Researcher: The target is RNA 2',3'-cyclic phosphodiesterase from unclassified Anaerolineaceae.

Target sequence: MRTFIAIDFSPQIREKIGEIIEYFKTQTPDYALKWVEPQNLHMTIKFLGEVSEAHLQTIKDLLSDTIKGRSAFEIEVTGLGMYPSAQKPRVIWLGVEGSDPLKDIHKSLDQALQKASIPPDKRGLSPHLTIARVRRNVETLIVQDIGKTLSQFKIDSLGKCTIDKIVLYKSTLTPGGPIYEPLLSIPLDKV

Starting minibinder: GVSLERFLEAGAPFVDDLEEFRAIYEKFPGEISLDEAAEIFEDFIDLGENPDADELAEQFLARLQ

Computed backbone of the complex, before any changes:
């Protein structure tokens, strides 16, 4: 099964992101972008990839031990970006600030999950919230125009959100997009 | 279009569980285009969250051709 470790956002932040997505849809060609559904909005801490049923309980135990005793923290969703660049966008994302606790969690998970044969990431955590992907084989001039159009929008802070849990998700891909199911949800301690 | 056989053959070097990979293809109503096959593969390996996903998708597409 395909799995990843992530945080969720508050309903208020999801609603504001949904409003931005609906506005961006009016400004871009409908066929060219695949937008993230509001229920699928998340920030990935660590991608695990394909995990066997035999290893799943070990991963759950390692996750629980790593997260146990850590405090809830605050993040802020702010700014708009594009990977690899605004001239050739592939991924459209919103920025996430206040992420030092997430970087610490990611580092600890990298170390712990090696016991379950999950390799550490080659790169550190790059906090971002994906809202869309540009479809393959969209014409180069259209891709450039999407990047130019979206770069003209100033996206200020959408507000702050308290992160009070870490979730292990299962991802099932359908023709309509991914379906995410929680396999384990671990609370963070109150501040 | 891209048949199930070609889809599985092209994907085999990149996935551990071909049955899950087969299951996603079988949810489509018929044969799929090269572009659809590449997008399904990218989504299967989590594009944008897997930093190697774009390179792997190009390798997958090359095997379909």
């Amino acid at each position: 099964m395909r799995t990843f470790i992530a945080i969720d956002f508050s309903p208020q932040i999801r609603e504001k992101i949904g409003e931005i997505i609906e506005y961006f849809k009016t400004q871009t060609p409908d066929y060219a972008l695949k937008w993230v559904e509001p229920q699928n909005l998340h920030m990935t801490i660590k991608f695990l990839g394909e995990v066997s049923e035999a290893h799943l309980q070990t991963i759950k135990d390692l996750l629980s031990d790593t997260i146990k005793g850590r405090s809830a923290f605050e993040i802020e969703v702010t700014g708009l970006g594009m990977y690899p660049s605004a001239q050739k966008p592939r991924v459209i994302w919103l920025g996430v600030e206040g992420s030092d606790p997430l970087k610490d969690i990611h580092k600890s998970l990298d170390q712990a999950l090696q016991k379950a044969s999950i390799p550490p990431d080659k790169r550190g955590l790059s906090p971002h919230l994906t809202i869309a992907r540009v479809r393959r084989n969209v014409e180069t001039l259209i891709v450039q125009d999407i990047g130019k159009t979206l770069s003209q929008f100033k996206i200020d802070s959408l507000g702050k959100c308290t992160i009070d849990k870490i979730v292990l998700y299962k991802s099932t891909l359908t023709p309509g997009g991914p379906i995410y199911e929680p396999l384990l949800s671990i609370p963070l301690d109150k501040v | 279009g891209v048949s199930l056989e070609r889809f599985l053959e092209a994907g085999a070097p990149f996935v551990d569980d071909l049955e899950e990979f087969r299951a996603i293809y079988e949810k489509f109503p018929g044969e799929i285009s090269l572009d659809e096959a590449a997008e399904i593969f990218e989504d299967f390996i989590d594009l944008g969250e897997n930093p190697d996903a774009d390179e792997l998708a190009e390798q997958f597409l090359a095997r379909l051709q």

Modeller: Every structure and binding outcome here comes from computation, not from measurement.

Researcher: Does E39L+D43I impair binding to the target?

Modeller: Yes, predicted binding is impaired. In binder helix 3, Glu39 forms a salt bridge with target Arg135, and Asp43 forms one with target Lys34. The variant has no reliable pose, plausibly because hydrophobic side chains cannot pair with those charges, though the two replacements cannot be judged separately. The starting design stays.

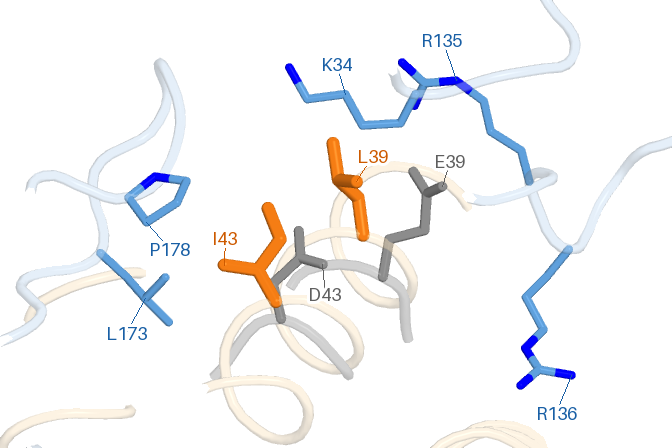
E39L+D43I near target Lys34, Arg135, Arg136 and Leu173, with old side chains gray, new ones orange and target residues blue. In every panel, a dashed line is a polar contact in that particular model; the discussion ignores those that don't recur across predictions.

Researcher: The D35T variant and the starting design bind about equally: true or false?

Modeller: True, as modelled. Binder Asp35, in helix 3, rests against target Asn137; threonine keeps that contact and also reaches Arg136. The charge seems dispensable here, but the replacement brings no clear gain and is not kept.

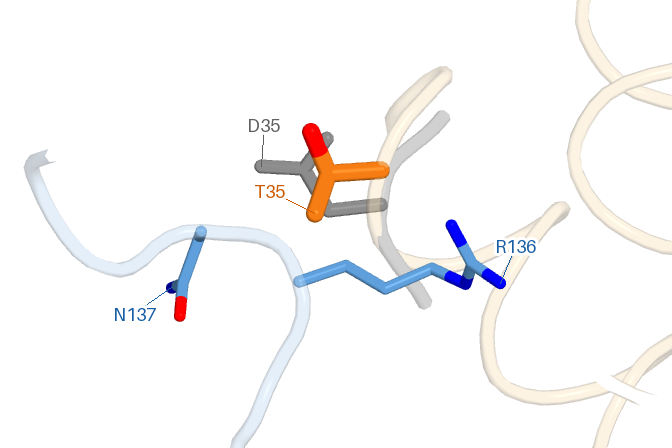
D35T beside target Arg136 and Asn137.

Researcher: What does K27W do to affinity?

Modeller: It raises predicted affinity. In binder helix 2, Lys27 touches target Pro175, whereas tryptophan spreads across Leu173, Thr174 and Pro175. Binder Ile24 and Phe28 lose their packing on that patch, while binder Gly48 gains a backbone hydrogen bond to target Thr44. The broad indole ring probably suits this largely nonpolar surface. K27W is carried forward.

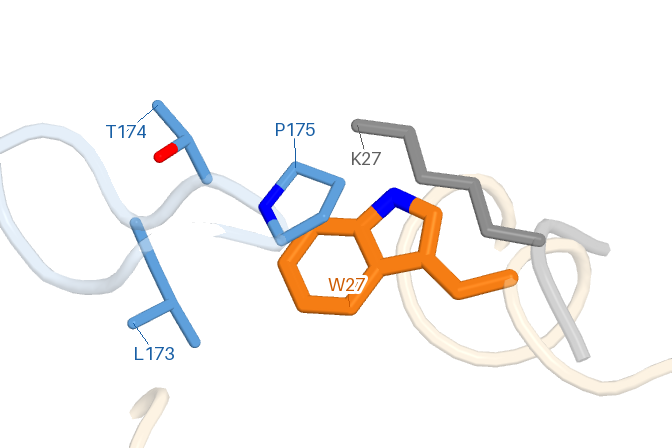
K27W with target Leu173, Thr174 and Pro175, the old binder overlaid on the new pose.

Researcher: Does G48N impair binding?

Modeller: Yes, in the prediction, so Gly48 stays. This binder loop position trades its backbone hydrogen bond to target Thr44 for a hydrogen bond to Arg133, and the pose shifts. Binder Asp46, Leu47 and Glu49 gain contacts, but salt bridges from binder Glu39 to target Lys34 and binder Asp46 to target Arg133 disappear. Glycine may permit a loop shape that asparagine disfavors.

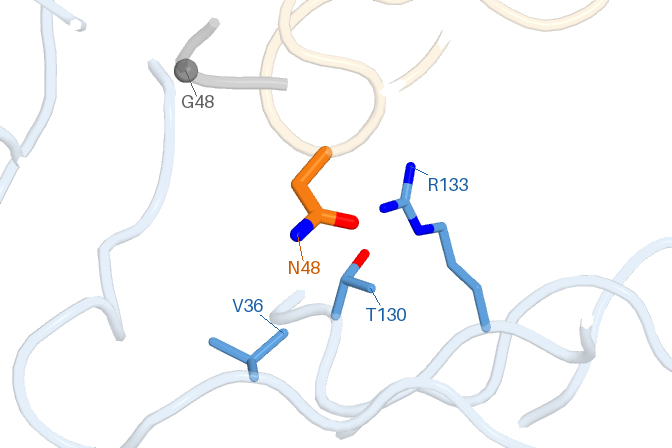
G48N with target Val36, Thr130 and Arg133, the old binder overlaid on the new pose.

Researcher: True or false: I24M binds about as well as the best design so far?

Modeller: False; it is predicted to bind worse and is dropped. Ile24, in binder helix 2, only grazes target Leu173. Methionine packs against that leucine, but binder Asp43 loses its own contact there, so the longer, more flexible chain may merely displace a useful neighbor.

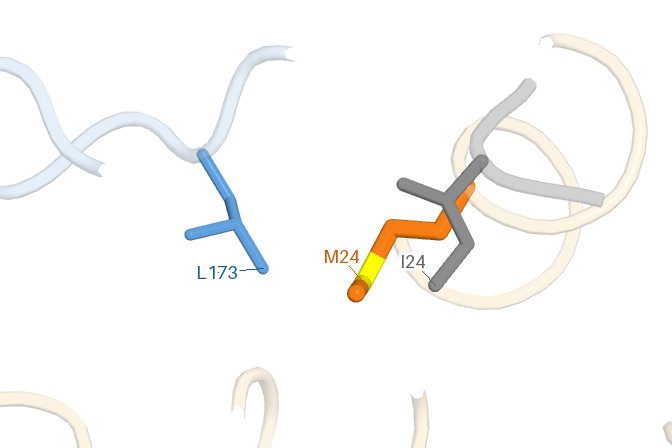
I24M next to target Leu173.

Researcher: How does D16N+D46W affect affinity?

Modeller: Computed affinity rises, and both replacements are kept. Asp16, in a binder loop, sits close to the like charge of target Glu50; asparagine keeps the contact without the repulsion. In binder helix 3, Asp46 gives up a salt bridge to target Arg133, and tryptophan lies against Arg133 and Val91 instead. Binder Asp43 now pairs with that arginine, while binder Asp35 gains a hydrogen bond to target Asn137 and binder Glu42 packs against target Arg136. Either replacement, or both, could account for the gain.

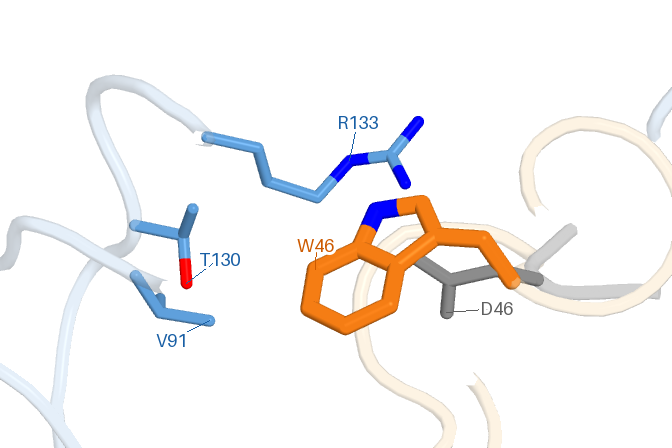
D46W among target Val91, Thr130 and Arg133.

Researcher: A38G leaves binding about equal to the best design so far. Is that true?

Modeller: True, the predictions are about level. Ala38, in binder helix 3, hardly reaches target Arg136, and the same goes for glycine. The methyl group appears to matter little to the interface. Ala38 stays.

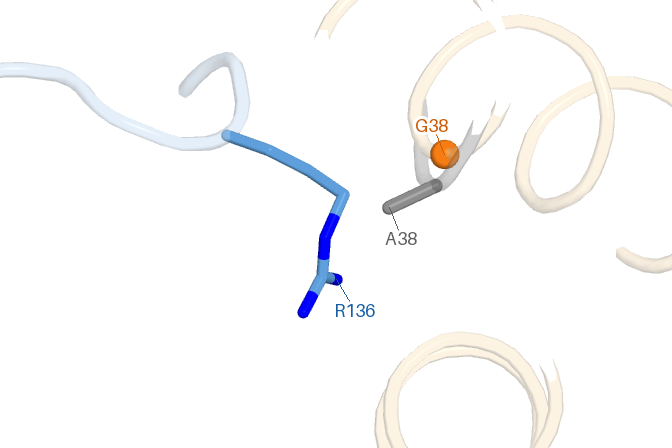
A38G near target Arg136.

Researcher: Does N16R+D17L weaken binding?

Modeller: Yes, predicted binding is far worse. Binder Asn16 lies against target Glu50, and the backbone of binder Asp17 hydrogen-bonds to it. Although arginine could in principle pair with that glutamate, the variant cannot be placed with confidence. The bulkier pair may distort the loop, and neither is kept.

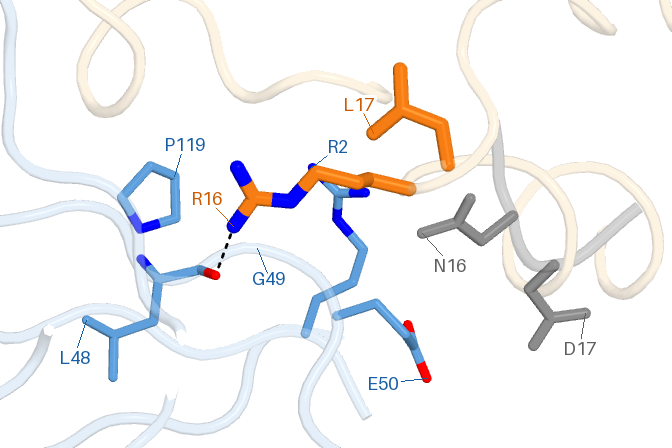
N16R+D17L near target Arg2, Gly49 and Glu50.

Researcher: True or false: the D54K variant roughly matches the best design so far?

Modeller: False; it is expected to bind far worse. Asp54, in binder helix 4, forms salt bridges with target Arg90 and Arg136. With lysine, no dependable pose emerges, probably because a positive charge would now face the arginines. Asp54 stays.

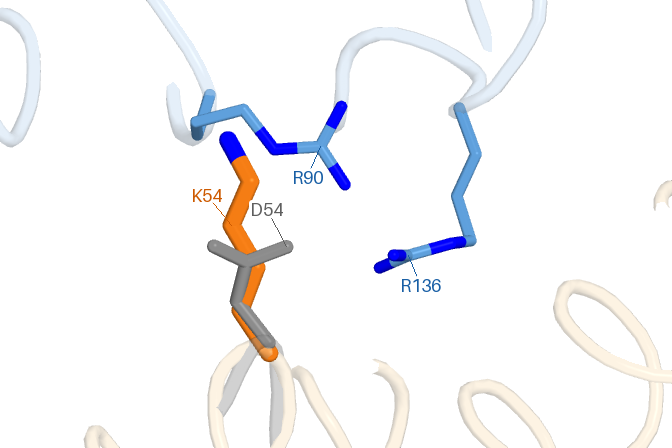
D54K with target Arg90 and Arg136, the variant overlaid on the earlier design's pose.

Researcher: What happens to affinity with E42L+N50L?

Modeller: Modelled affinity falls sharply, and the pair is dropped. Glu42, in binder helix 3, also pairs with target Arg90 and Arg136, while binder loop residue Asn50 leans on target Phe47. The variant's placement is too uncertain to give new contacts. Losing the acid is a plausible cause, but this trial does not isolate it.

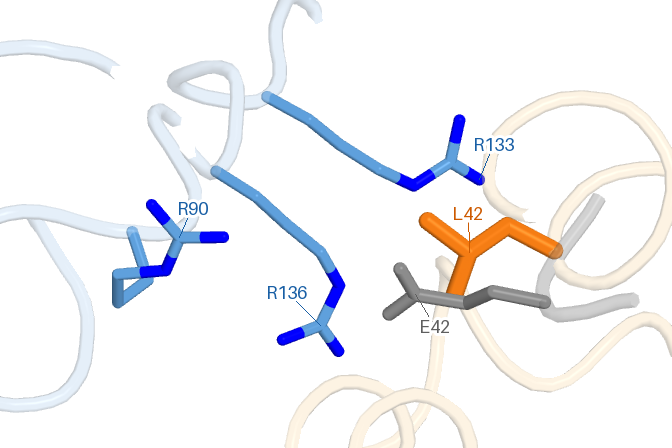
E42L beside target Arg90, Arg133 and Arg136.

Researcher: Is binding impaired by F44L?

Modeller: Yes, it is predicted to be weaker. Phe44, in binder helix 3, sits against target Arg2 and Leu173. Leucine keeps both contacts and adds a backbone hydrogen bond to Arg2, so local contacts do not explain the decline. The cost may lie elsewhere: binder Asp17 loses its hydrogen bond to target Glu50, and binder Glu42 its packing against target Arg136. Phe44 stays.

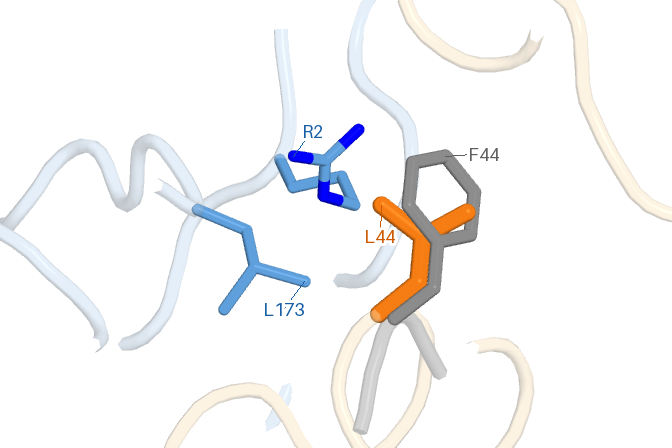
F44L with target Arg2 and Leu173.

Researcher: E39S+N50D and the best design so far bind about equally: true or false?

Modeller: False; computed binding is far worse, and neither replacement is kept. Binder Glu39 bridges target Lys34 and Arg135 and hydrogen-bonds to the backbone of Arg136, while binder Asn50 touches target Phe47. The variant has no trustworthy pose. Serine lacks glutamate's reach and charge, and aspartate would put a charge by an aromatic ring; either could hurt.

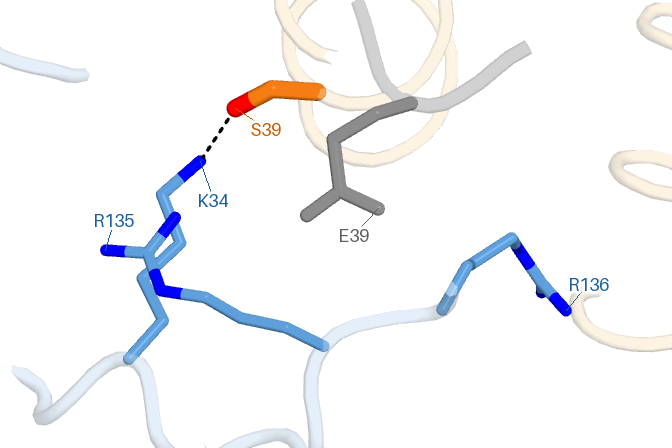
E39S near target Lys34, Arg135 and Arg136.

Researcher: What does E39Q alone do to affinity?

Modeller: It greatly reduces predicted affinity. Glutamine preserves the packing against target Arg135 and the hydrogen bond to the Arg136 backbone, but loses the salt bridges to Lys34 and Arg135. Since the shape hardly changes, this points to the charge of binder Glu39, which is retained.

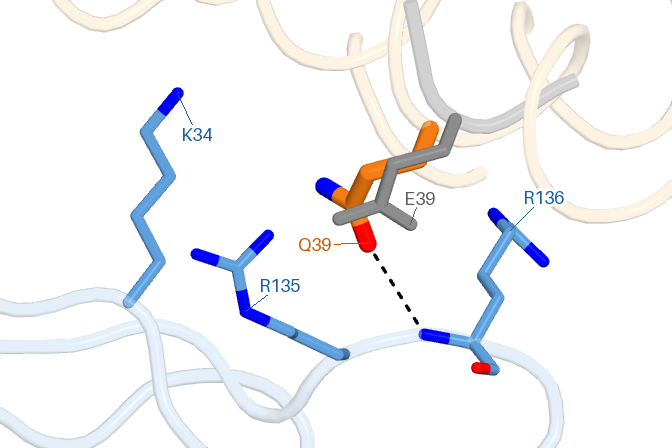
E39Q beside target Lys34, Arg135 and Arg136.

Researcher: Does D43Y impair binding?

Modeller: Yes, severely, according to the prediction. Binder Asp43 pairs with target Lys34 and Arg133 and touches Leu173. Tyrosine yields no convincing pose, perhaps because a large neutral ring both removes the charge and crowds the site. Asp43 stays.

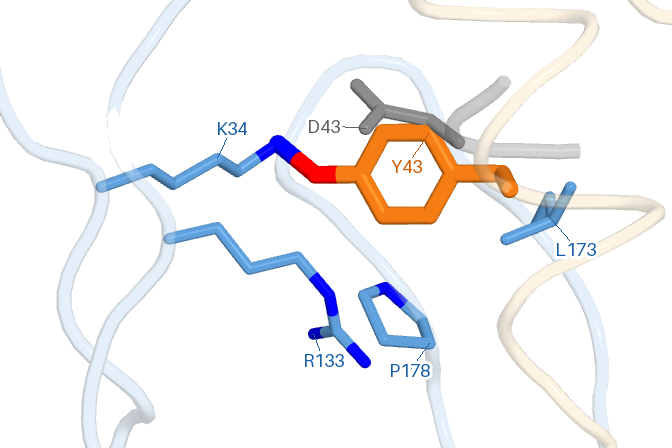
D43Y among target Lys34, Arg133 and Leu173.

Researcher: True or false: L47I binds about as well as the best design so far?

Modeller: False; it is predicted to bind far better and is carried forward. Binder loop residue Leu47 nestles against target Arg2, Phe47 and Gly49. Isoleucine keeps these and adds Thr3. Branching nearer the backbone may improve the fit or steady the loop, though this modest contact change does not fully explain so large a gain.

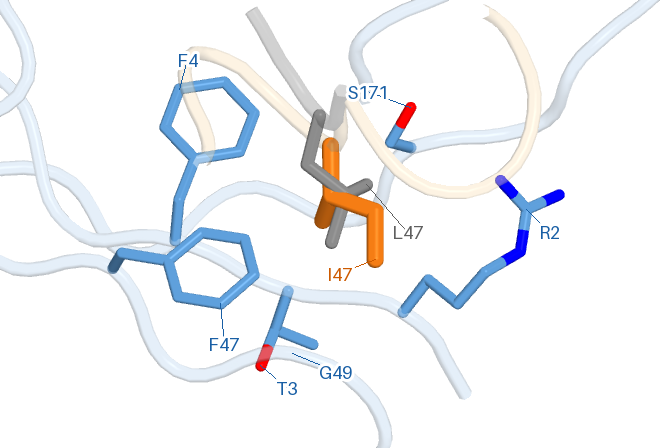
L47I with target Arg2, Thr3, Phe47 and Gly49.

Researcher: How does F44E change affinity?

Modeller: Expected affinity drops steeply. Binder Phe44 lies against target Arg2 and hydrogen-bonds to it through the backbone. Glutamate might seem a natural partner for arginine, yet it gives no reliable pose. Together with F44L, this suggests that the position favors a large aromatic side chain, and Phe44 remains.

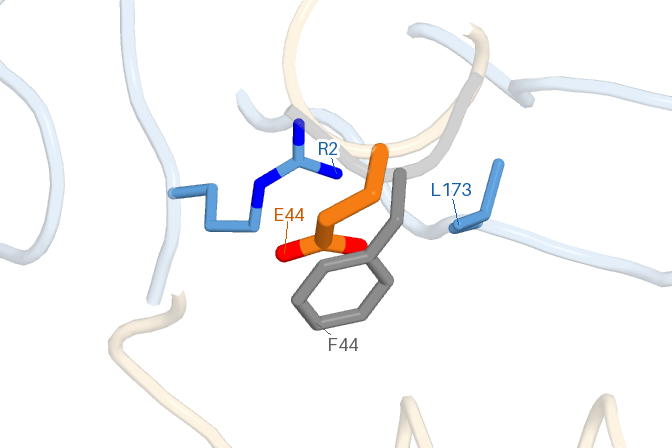
F44E near target Arg2 and Leu173.

Researcher: Does E39L by itself impair binding?

Modeller: Yes, modelled binding is far worse, so it is dropped. Leucine cannot make the salt bridges that binder Glu39 forms with target Lys34 and Arg135, and the variant cannot be confidently positioned. As with glutamine, the missing charge is the likely cause.

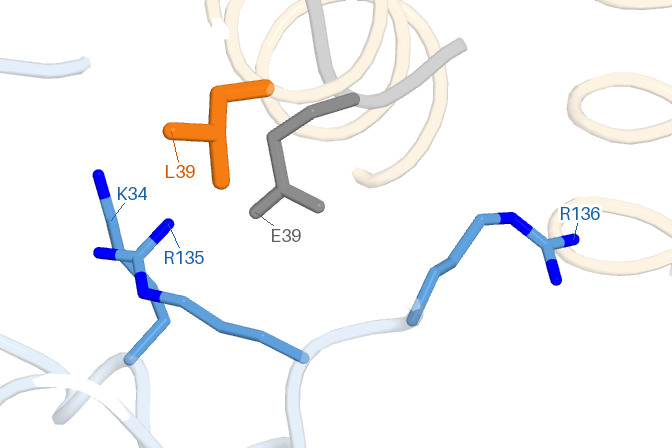
E39L with target Lys34, Arg135 and Arg136.

Researcher: E49A leaves binding about equal to the best design so far: true or false?

Modeller: False; predicted binding is far worse, and Glu49 stays. This binder loop residue hydrogen-bonds to target His128 and Thr130, which alanine only brushes. Binder Ile47 and Gly48 gain contacts, but binder Asn16 and Asp17 lose their backbone hydrogen bonds to target Glu50, and binder Glu39 its salt bridge to target Lys34. The long polar side chain may help align the wider interface.

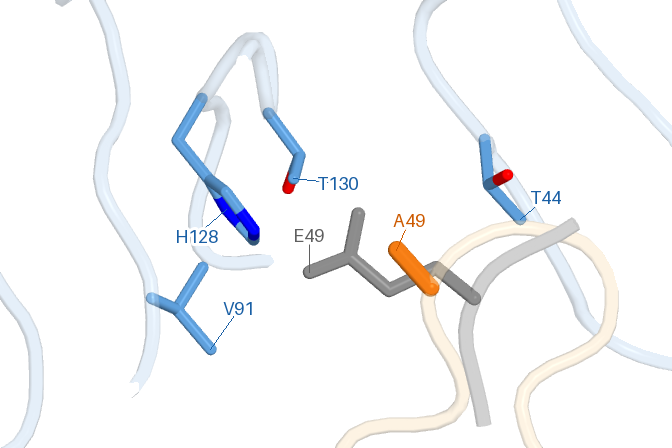
E49A among target Thr44, His128 and Thr130.

Researcher: Which design is best overall?

Modeller: The one carrying D16N+K27W+D46W+L47I, which has a confidently modelled interface and is predicted to bind far better than the start.

Final sequence: GVSLERFLEAGAPFVNDLEEFRAIYEWFPGEISLDEAAEIFEDFIWIGENPDADELAEQFLARLQ

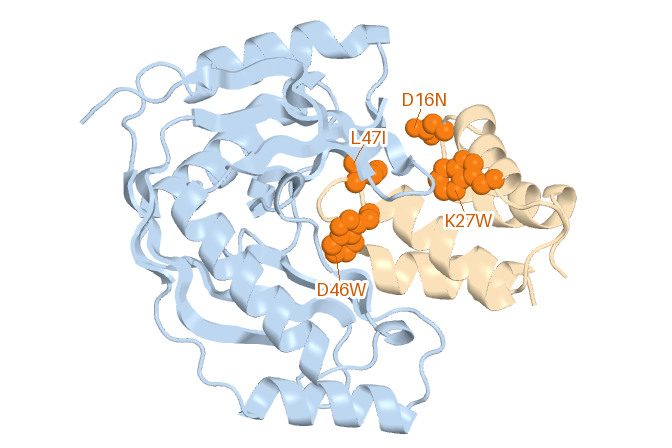
The whole final complex, with the target pale blue, the binder pale orange and side chains that differ from the start as orange spheres.

Researcher: What does this target want from a binder?

Modeller: The predictions favor acids at binder positions 39, 43 and 54, and probably 42, facing target Lys34, Arg90, Arg133, Arg135 and Arg136. Around them, they favor shaped packing: binder Trp27 over target Leu173 to Pro175, binder Phe44 against target Arg2, and branched Ile47 by target Thr3 and Phe47. In that binder loop they prefer glycine at 48 and a long hydrogen-bonding glutamate at 49. Neutral Asn16 and aromatic Trp46 are supported only as a pair.

They argue against neutralizing or reversing the central acids, even with a shape-matched amide, and against putting arginine and leucine together at binder positions 16 and 17. Nor do they reward every new contact: one that costs established contacts elsewhere can leave predicted binding weaker.